A minibinder against a glycosyl transferase family 28 domain

The binder covers a surface made of a largely hydrophobic helix at the target's C-terminus, neighbouring helices and a patch of glycine-rich and polar loops. The target is a glycosyl transferase family 28 C-terminal domain-containing protein from the Terrabacteria group. All structures here are computed, so every effect on binding is a prediction and none is a measurement.

Target sequence: MILVLLGTQNNSFHRLLEEVEKNIKNKTIQEEVIVQAGYTKFESKNMKIIDLMSKEELAEYQDKASLIITHGGVGSIISSIEKGKKVIAVPRKHEYGEHVNNHQIQIIKDFTDKGYIIGIENVEDLHDAIIKSKTFEPIKYQPNNSKMLKIIENFIENI

Starting binder, 64 residues in three helices: YKRATKEFLDLIGERFLAGEPEILVLLRRTLERYIAMPSISKEKRERLQYTSRQFEKRIAPYID

Computed backbone of the complex, before any changes:
Amino acid sequence: MILVLLGTQNNSFHRLLEEVEKNIKNKTIQEEVIVQAGYTKFESKNMKIIDLMSKEELAEYQDKASLIITHGGVGSIISSIEKGKKVIAVPRKHEYGEHVNNHQIQIIKDFTDKGYIIGIENVEDLHDAIIKSKTFEPIKYQPNNSKMLKIIENFIENI
Amino acid sequence: YKRATKEFLDLIGERFLAGEPEILVLLRRTLERYIAMPSISKEKRERLQYTSRQFEKRIAPYID
């Protein structure tokens, strides 16, 4: 199954779901599609739309997914690649009222440049990204967090 | 402790902007773990909850 993650932000990302629906209708996507819609309102007979998921439900869908299509939230990206999943990331954009700024573009670029994900900038590129995902071999996500963790724990212990 | 929280969250923001976005996820997870520990004092838990609330206000658009 394909999992679509819009996160829990209070701005709509309707454009991405419209593009996913196009790819279902043209048969590029032939698997079941499950959506974490958050606050995005979208009606479709072609996708299972779930507004909010518990952490446990999200993890179960991520484990089952053959492909994850996500917005550029750092949490959605990291939790997916930590599980070794193939990820396509699509940025929310300020000009469409989807985000307070365009920083998701840079977040996606950072992970794309490291070979962890397939980043696209424009929703209309989703078709080609889905095809590319079938042969994409992501770099294994194993960052060394020990230095960052020391900084964080020192603060916590001293406050 | 509120001034120390502000200074720390400024540092976190600088690392995020410098190309280390994973620091946001790591901080969120570490705060959650410590706040949930039965062994921390009520005062420490309250201070960490304050830090968590300030952190979430600043970073929710980028992490979720």
């Amino acid at each position: 199954m394909i999992l679509v993650l819009l996160g829990t932000q209070n701005n709509s990302f309707h454009r991405l779901l419209e593009e996913v629906e196009k790819n279902i209708k043209n048969k590029t996507i032939q698997e079941e599609v499950i959506v974490q819609a958050g606050y995005t309102k979208f009606e479709s007979k072609n996708m299972k739309i779930i507004d909010l998921m518990s952490k446990e439900e999200l993890a179960e869908y991520q484990d089952k997914a053959s492909l994850i299509i996500t917005h550029g939230g750092v949490g959605s990206i990291i939790s997916s690649i930590e599980k070794g999943k193939k990820v396509i990331a699509v940025p929310r954009k300020h000009e469409y009222g989807e985000h307070v700024n365009n920083h998701q573009i840079q977040i996606i670029k950072d992970f794309t440049d490291k070979g962890y994900i397939i980043g696209i900038e424009n929703v209309e590129d989703l078709h080609d990204a889905i095809i590319k995902s079938k042969t994409f071999e992501p770099i294994k996500y194993q960052p060394n967090n020990s230095k960052m963790l020391k900084i964080i724990e020192n603060f916590i212990e001293n406050i | 402790y509120k001034r120390a929280t502000k200074e720390f969250l400024d540092l976190i923001g600088e690392r995020f902007l410098a190309g280390e976005p994973e620091i946001l996820v790591l901080l969120r997870r570490t705060l959650e773990r410590y706040i949930a520990m039965p062994s921390i004092s009520k005062e420490k838990r309250e201070r960490l909850q304050y830090t968590s609330r300030q952190f979430e206000k600043r970073i929710a658009p980028y992490i979720d």

Mutations are always in the binder. Each design is built on and compared with the incumbent, the best sequence so far.

The first design is R29L/K44Y/Y62K. Binder Arg29 forms a salt bridge with target Glu82, Lys44 hydrogen bonds to the target's C-terminal backbone, and Tyr62 bonds to Val74 and Asn101 while resting on His103. The result is a large predicted loss. Leu29 has no steady partner, Tyr44 keeps only the bond to Ile156 and its packing on Ile159, and Lys62 merely grazes the target. Separate anchors weaken together, so any could be responsible.

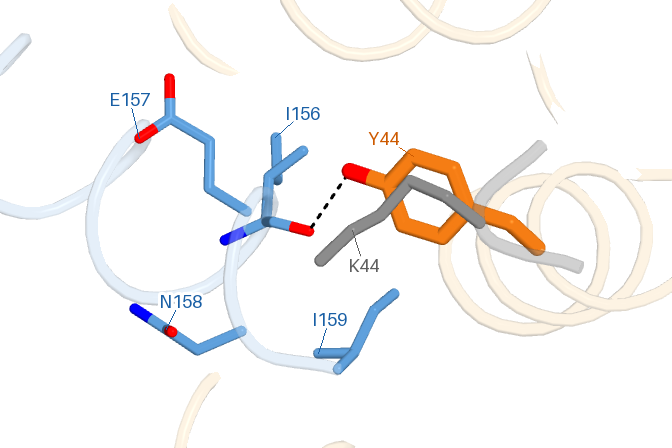
K44Y beside target Ile156, Glu157, Asn158 and Ile159, with the old side chain gray, the new one orange and target residues blue. These views use one predicted model apiece and draw its polar contacts as dashes; the text goes by what most predictions agree on, which may be fewer bonds.

E20W/E32R/Y62P changes binder Glu20, which lies against target Met148, Glu32, which skims Lys55, and again Tyr62. Predicted binding falls sharply. Trp20 still meets Met148, but Arg32 brings like charge near Lys55. Pro62, lacking both an aromatic ring and a backbone NH, loses the tyrosine's hydrogen bonds, a plausible source of damage.

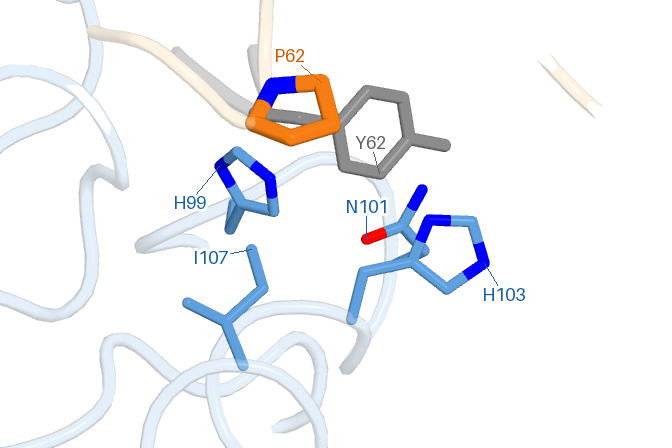
Y62P near target His99, Asn101, His103 and Ile107.

In F8Y/L11M/D64N, the outgoing Phe8 packs on target Ile152 and Phe155, Leu11 brushes Ile151, and Asp64 bonds through its backbone to Thr8 and His71. A large predicted loss follows. Met11 remains peripheral, Tyr8 leaves Ile152, and Asn64 drops the Thr8 bond. The added hydroxyl may suit the greasy patch poorly, or the binder's tail may be less well seated.

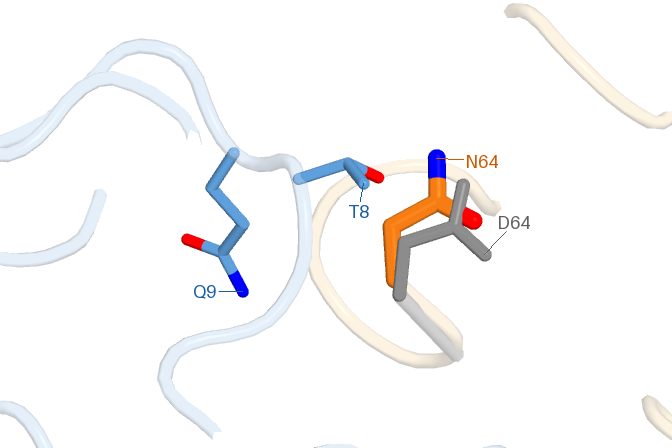
D64N with target Thr8 and Gln9.

L27I/R47I replaces binder Leu27, on target Ile152, and Arg47, on Ile159. This gives a large predicted loss. Both isoleucines keep those partners, so the contacts explain little. Branching close to the backbone may fit these helical positions badly.

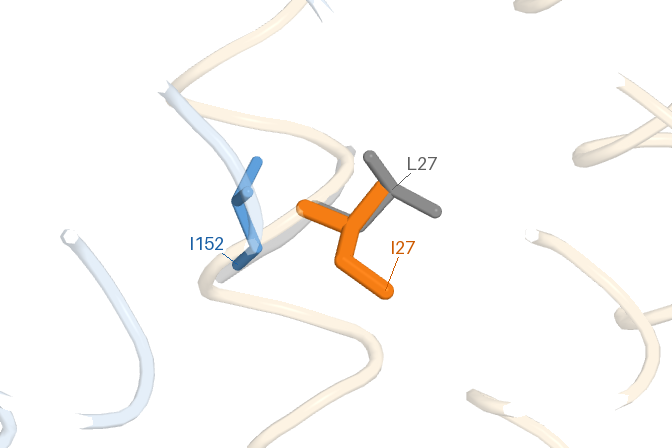
L27I against target Ile152.

Next comes R15N/F16E/R29Y. Binder Arg15 just reaches target Ile151, Phe16 lies on His103 and Ile107, and Arg29 pairs with Glu82. The predicted loss is large. Asn15 and Tyr29 find no steady contact, while Glu16 hydrogen bonds to His103 but abandons Ile107. That bond probably cannot repay the missing ring and salt bridge.

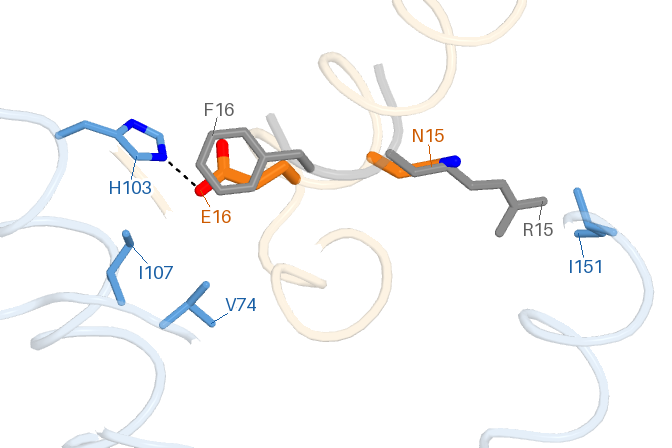
F16E and R15N with target Val74, His103, Ile107 and Ile151.

I23A/D64E alters binder Ile23, on target Met148, and Asp64, bonded to Thr8 and His71. It registers a predicted loss. Ala23 still touches Met148, though with less hydrophobic surface to offer. Glu64 reaches Gln9 and bonds to Thr8, but the backbone-to-backbone pairing is gone. Either change could account for the cost.

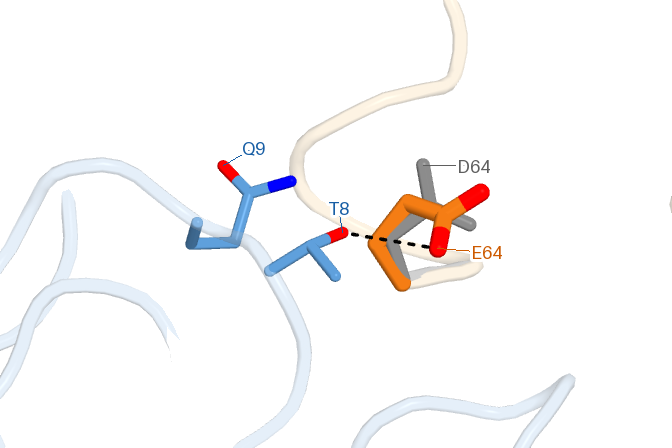
D64E beside target Thr8 and Gln9.

With L31I/R33Y/T51V, the residues replaced are Leu31 on target Ile156, Arg33 in a salt bridge with Glu153, and Thr51 on Phe155. Predicted binding is essentially unchanged, and the starting sequence remains the incumbent. Val51 stays on Phe155, while Ile31 and Tyr33 disengage. Their former contacts seem dispensable, unless the valine offsets their removal.

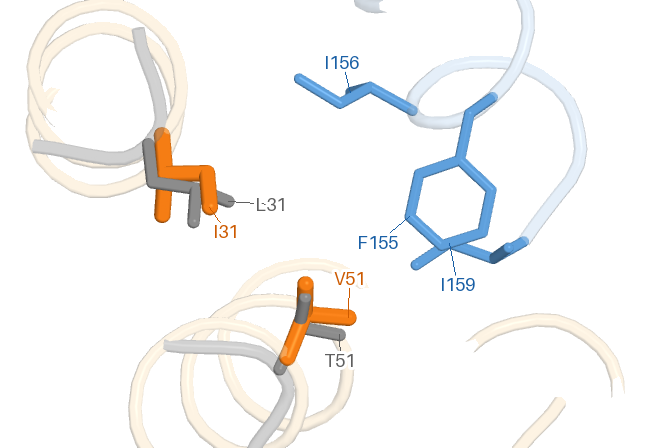
T51V and L31I near target Phe155, Ile156 and Ile159.

I23F/E32P/L48F takes out binder Ile23 on target Met148, Glu32 near Lys55, and Leu48 on Ile156. The models return a large predicted loss. Phe23 adds Ile151 and Ile152, and Phe48 adds Ile159, yet binder residues 30, 31 and 33 lose contacts. Proline may distort the second helix there, or the bulky rings may crowd the interface.

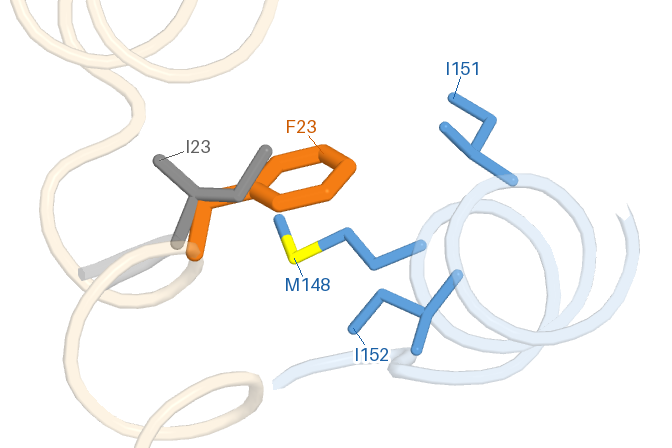
I23F among target Met148, Ile151 and Ile152.

R15Y/I35L exchanges binder Arg15, at the fringe of target Ile151, and Ile35, which has no steady partner. The outcome is a predicted gain, and both mutations enter the incumbent. Tyr15 packs on Met148 and Ile151, while Leu35 stays off the interface. Binder Glu20 trades Met148 for a salt bridge with Lys114, and Tyr34 bonds to Glu157. A ring covering hydrophobic surface is the likeliest reason, though it is not tested alone.

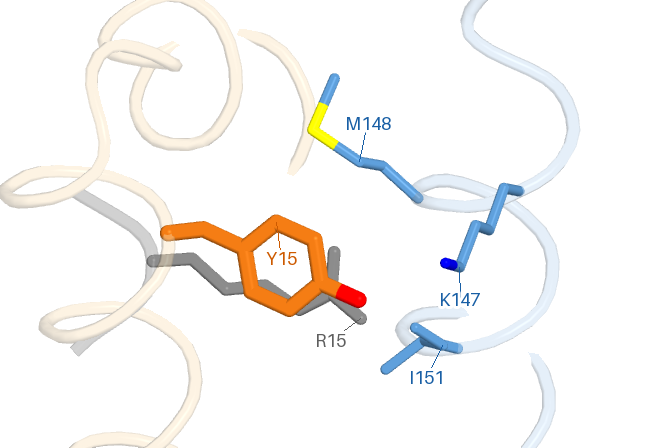
R15Y with target Lys147, Met148 and Ile151.

T51V/I59F/A60G acts on the binder's third helix, where Thr51 meets target Phe155 and neither Ile59 nor Ala60 makes steady contact. This brings a predicted gain, and all three mutations are carried forward. Val51 gives Phe155 a wholly nonpolar neighbour. Phe59 and Gly60 stay clear of the target but may reposition the tail, where Asp64 pairs with the Thr8 backbone. T51V also appeared in a neutral design, so it cannot simply take the credit.

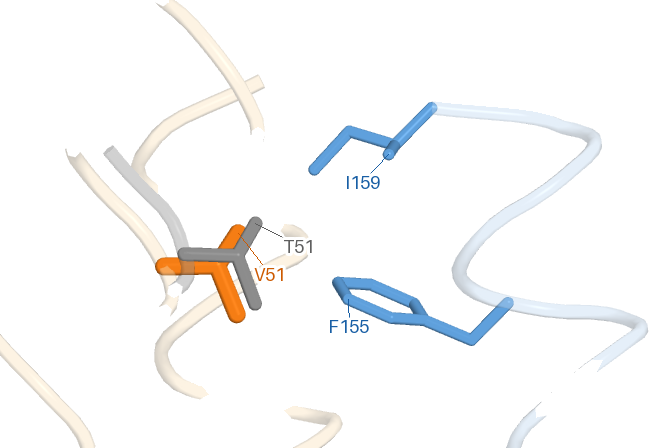
T51V near target Phe155 and Ile159.

E20N/P61D removes binder Glu20, paired with target Lys114, and Pro61, whose backbone bonds to His99. There is no clear predicted change, so the incumbent stands. Asn20 settles on Met148, and the Asp61 backbone bonds to Gln9. Both positions appear able to swap partners at little cost.

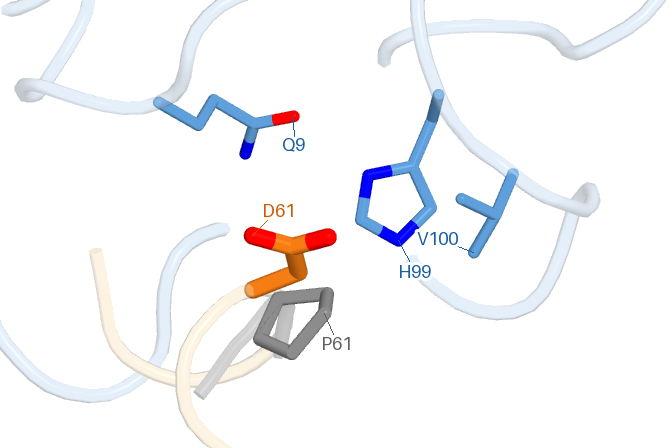
P61D with target Gln9, His99 and Val100.

In Y15F/L26M/I63W, binder Tyr15 starts on target Met148 and Ile151, Leu26 on Asn145 and Met148, and Ile63 bonded to the Gly75 backbone. The combination yields a predicted loss. Phe15 keeps its partners, Met26 exchanges Asn145 for Leu149, and Trp63 adds a backbone bond to Val74. Binder Asp64 loses its Thr8 pairing, so the large indole may be displacing the tail.

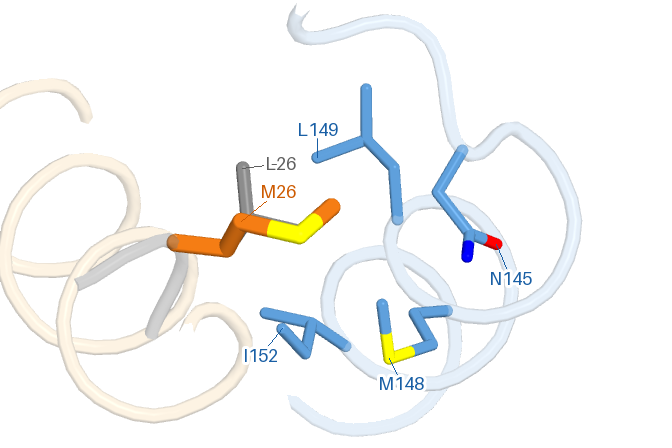
L26M among target Asn145, Met148, Leu149 and Ile152.

L27Y/R33Y revisits binder Leu27, on target Ile152, and Arg33, paired with Glu153. A predicted loss results. Tyr27 stays on Ile152 and Tyr33 disengages. Because R33Y was tolerated in an earlier combination, suspicion falls on position 27, where leucine may fit better than either isoleucine or tyrosine.

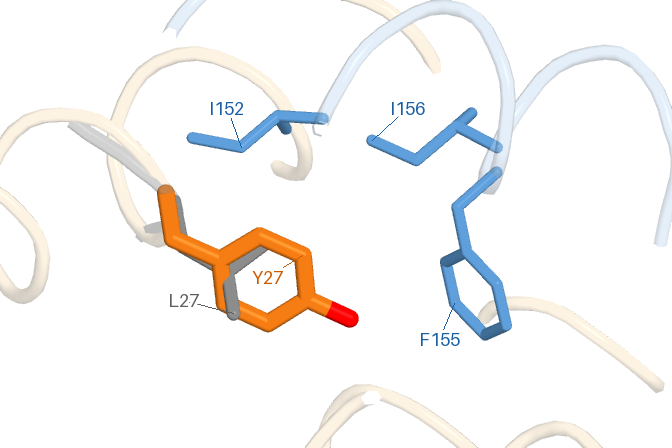
L27Y with target Ile152, Phe155 and Ile156.

F16I/E22Y replaces binder Phe16, on target His103 and Ile107, and Glu22, which now pairs with Lys114 and touches Met148. The predicted loss is a large one. Tyr22 moves onto Ile78, Tyr141, Pro143 and Asn145, but Ile16 holds no steady contact. Together with F16E, this suggests that position 16 needs the ring's reach as well as hydrophobicity.

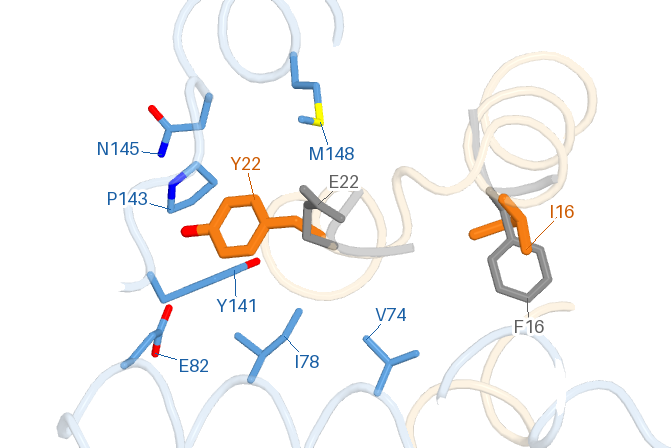
E22Y and F16I with target Val74, Ile78, Glu82, Tyr141, Pro143, Asn145 and Met148.

E20Y/E22V/R33Q targets binder Glu20 and Glu22, both paired with target Lys114, and Arg33, paired with Glu153. Predicted binding holds level, and none of the mutations is kept. Tyr20 lies on Met148, Val22 on Ile78 and Met148, and Gln33 has no steady partner. These salt bridges seem to add little, or the new packing makes up for them.

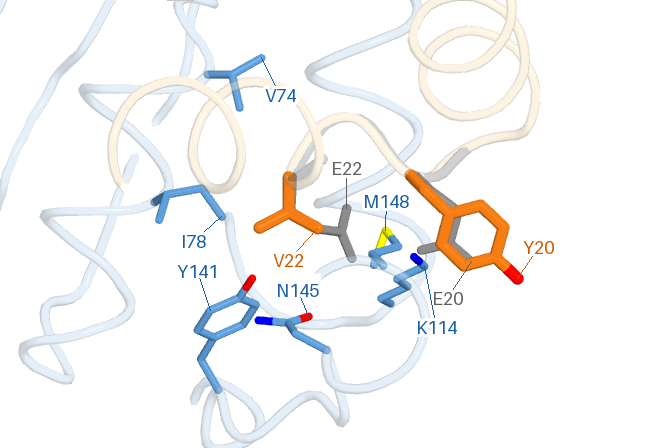
E22V and E20Y with target Val74, Ile78, Lys114, Tyr141, Asn145 and Met148.

R29E/L48Y/Y62K changes Arg29, paired with target Glu82, Leu48, on Ile156, and Tyr62, now packed on His99, His103 and Ile107 and bonded to Val74 and Asn101. The design suffers a large predicted loss. Tyr48 adds a bond to the Ile156 backbone and reaches Ile159. Lys62 bonds to Val74 and His103 but loses the ring's packing, and Glu29 cannot pair with another acid. Those two changes are the likelier causes.

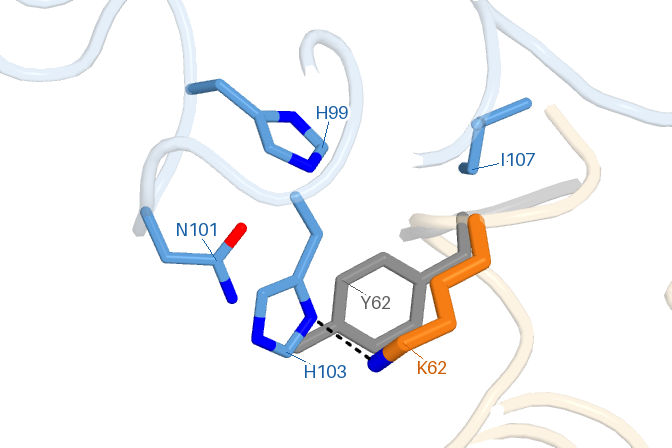
Y62K near target His99, Asn101, His103 and Ile107.

For T5Y/Y34M/Y62V, binder Thr5 begins at the edge of target Phe155 and Ile159, Tyr34 on Ile156 and Glu157, and Tyr62 against the histidines and Ile107. Again the prediction is a large loss. Tyr5 packs on Phe155 and Ile159, but Met34 loses Glu157, and Val62 retains only the backbone bond to Val74. That bond alone is apparently no substitute for the tyrosine side chain.

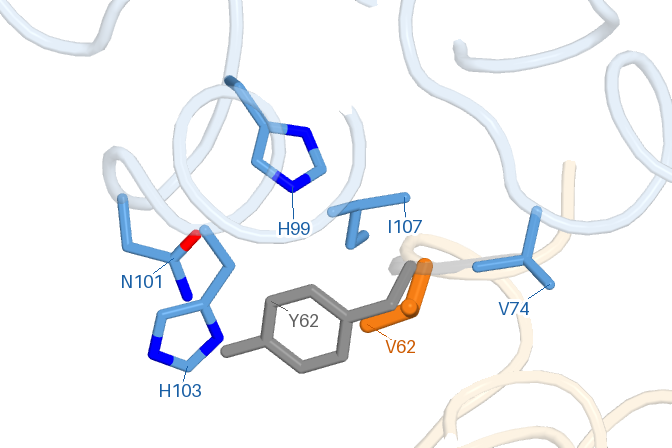
Y62V with target Val74, His99, Asn101, His103 and Ile107.

F8V/L11F shrinks binder Phe8, on target Ile152 and Phe155, and enlarges Leu11, which skims Ile151. It comes out as a predicted loss. Phe11 packs on Ile151 while binder Tyr15 leaves it, so the rings may compete. Val8, like Tyr8 before it, loses Ile152, suggesting that phenylalanine fits this spot particularly well.

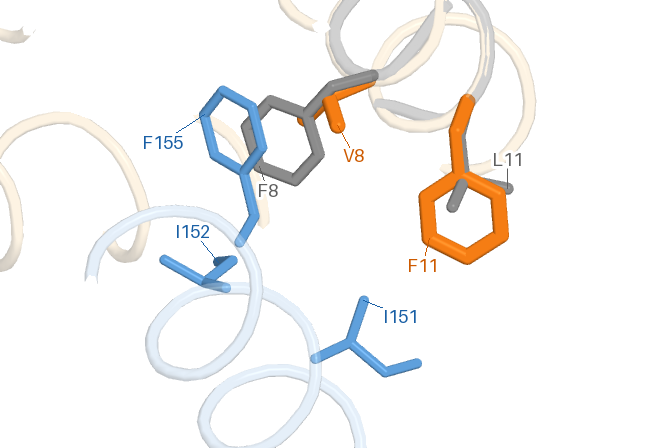
F8V and L11F with target Ile151, Ile152 and Phe155.

I23D/D64P swaps binder Ile23, on target Met148, and Asp64, bonded to Thr8 and His71. The change brings a large predicted loss. Asp23 puts a charge against Met148, which is probably unfavorable. Pro64 keeps the His71 bond but has no backbone NH and loses the Thr8 pairing.

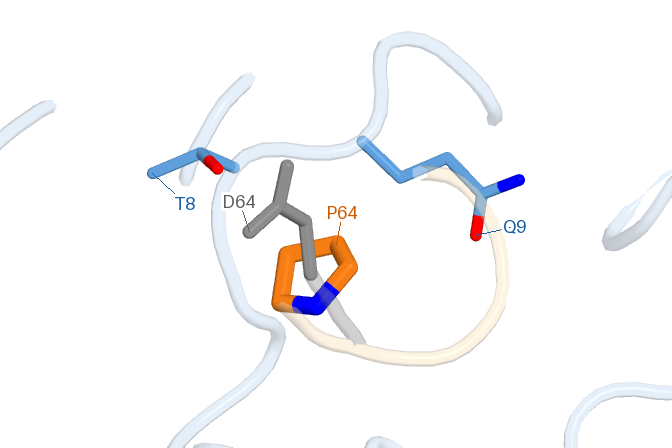
D64P beside target Thr8 and Gln9.

The best design overall carries R15Y/I35L/T51V/I59F/A60G. It shows a predicted gain over the start, and its interface is modelled with confidence.

Final binder: YKRATKEFLDLIGEYFLAGEPEILVLLRRTLERYLAMPSISKEKRERLQYVSRQFEKRFGPYID

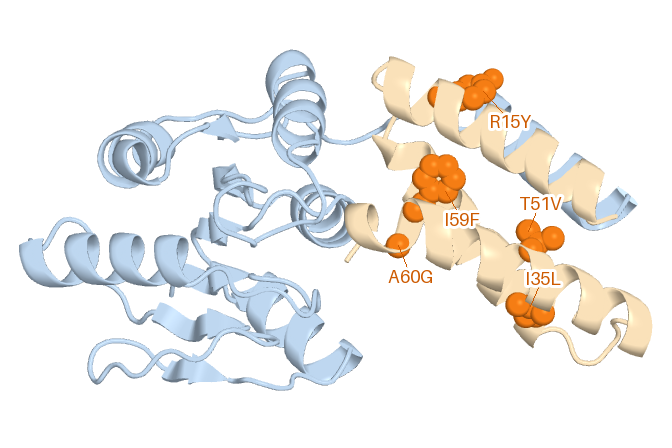
The whole final complex, with the target pale blue, the binder pale orange and side chains that differ from the start as orange spheres.

The predictions favor close-fitting hydrophobic cover for target Met148, Ile151, Ile152, Phe155 and Ile156. On the binder, that means phenylalanine at 8, an aromatic ring at 15, isoleucine at 23, leucine at 27 and 48, and a small side chain such as valine at 51. Around target His103 and Ile107, they favor the rings of binder Phe16 and Tyr62, the latter also bonding to Asn101. They also favor a tail ending in Asp64 whose backbone pairs with target Thr8, Val74 and Gly75.

Among the charges, binder Arg29 opposite target Glu82 looks worth keeping, since every design without it shows a large predicted loss, while positions 20, 22 and 33 accept some uncharged replacements. Mutations always come in groups here, so each preference is an inference. The predictions argue against removing the rings at 16 or 62, placing charge at 23, putting proline in the second helix or at 62 or 64, and adding bulk merely to touch more of the target.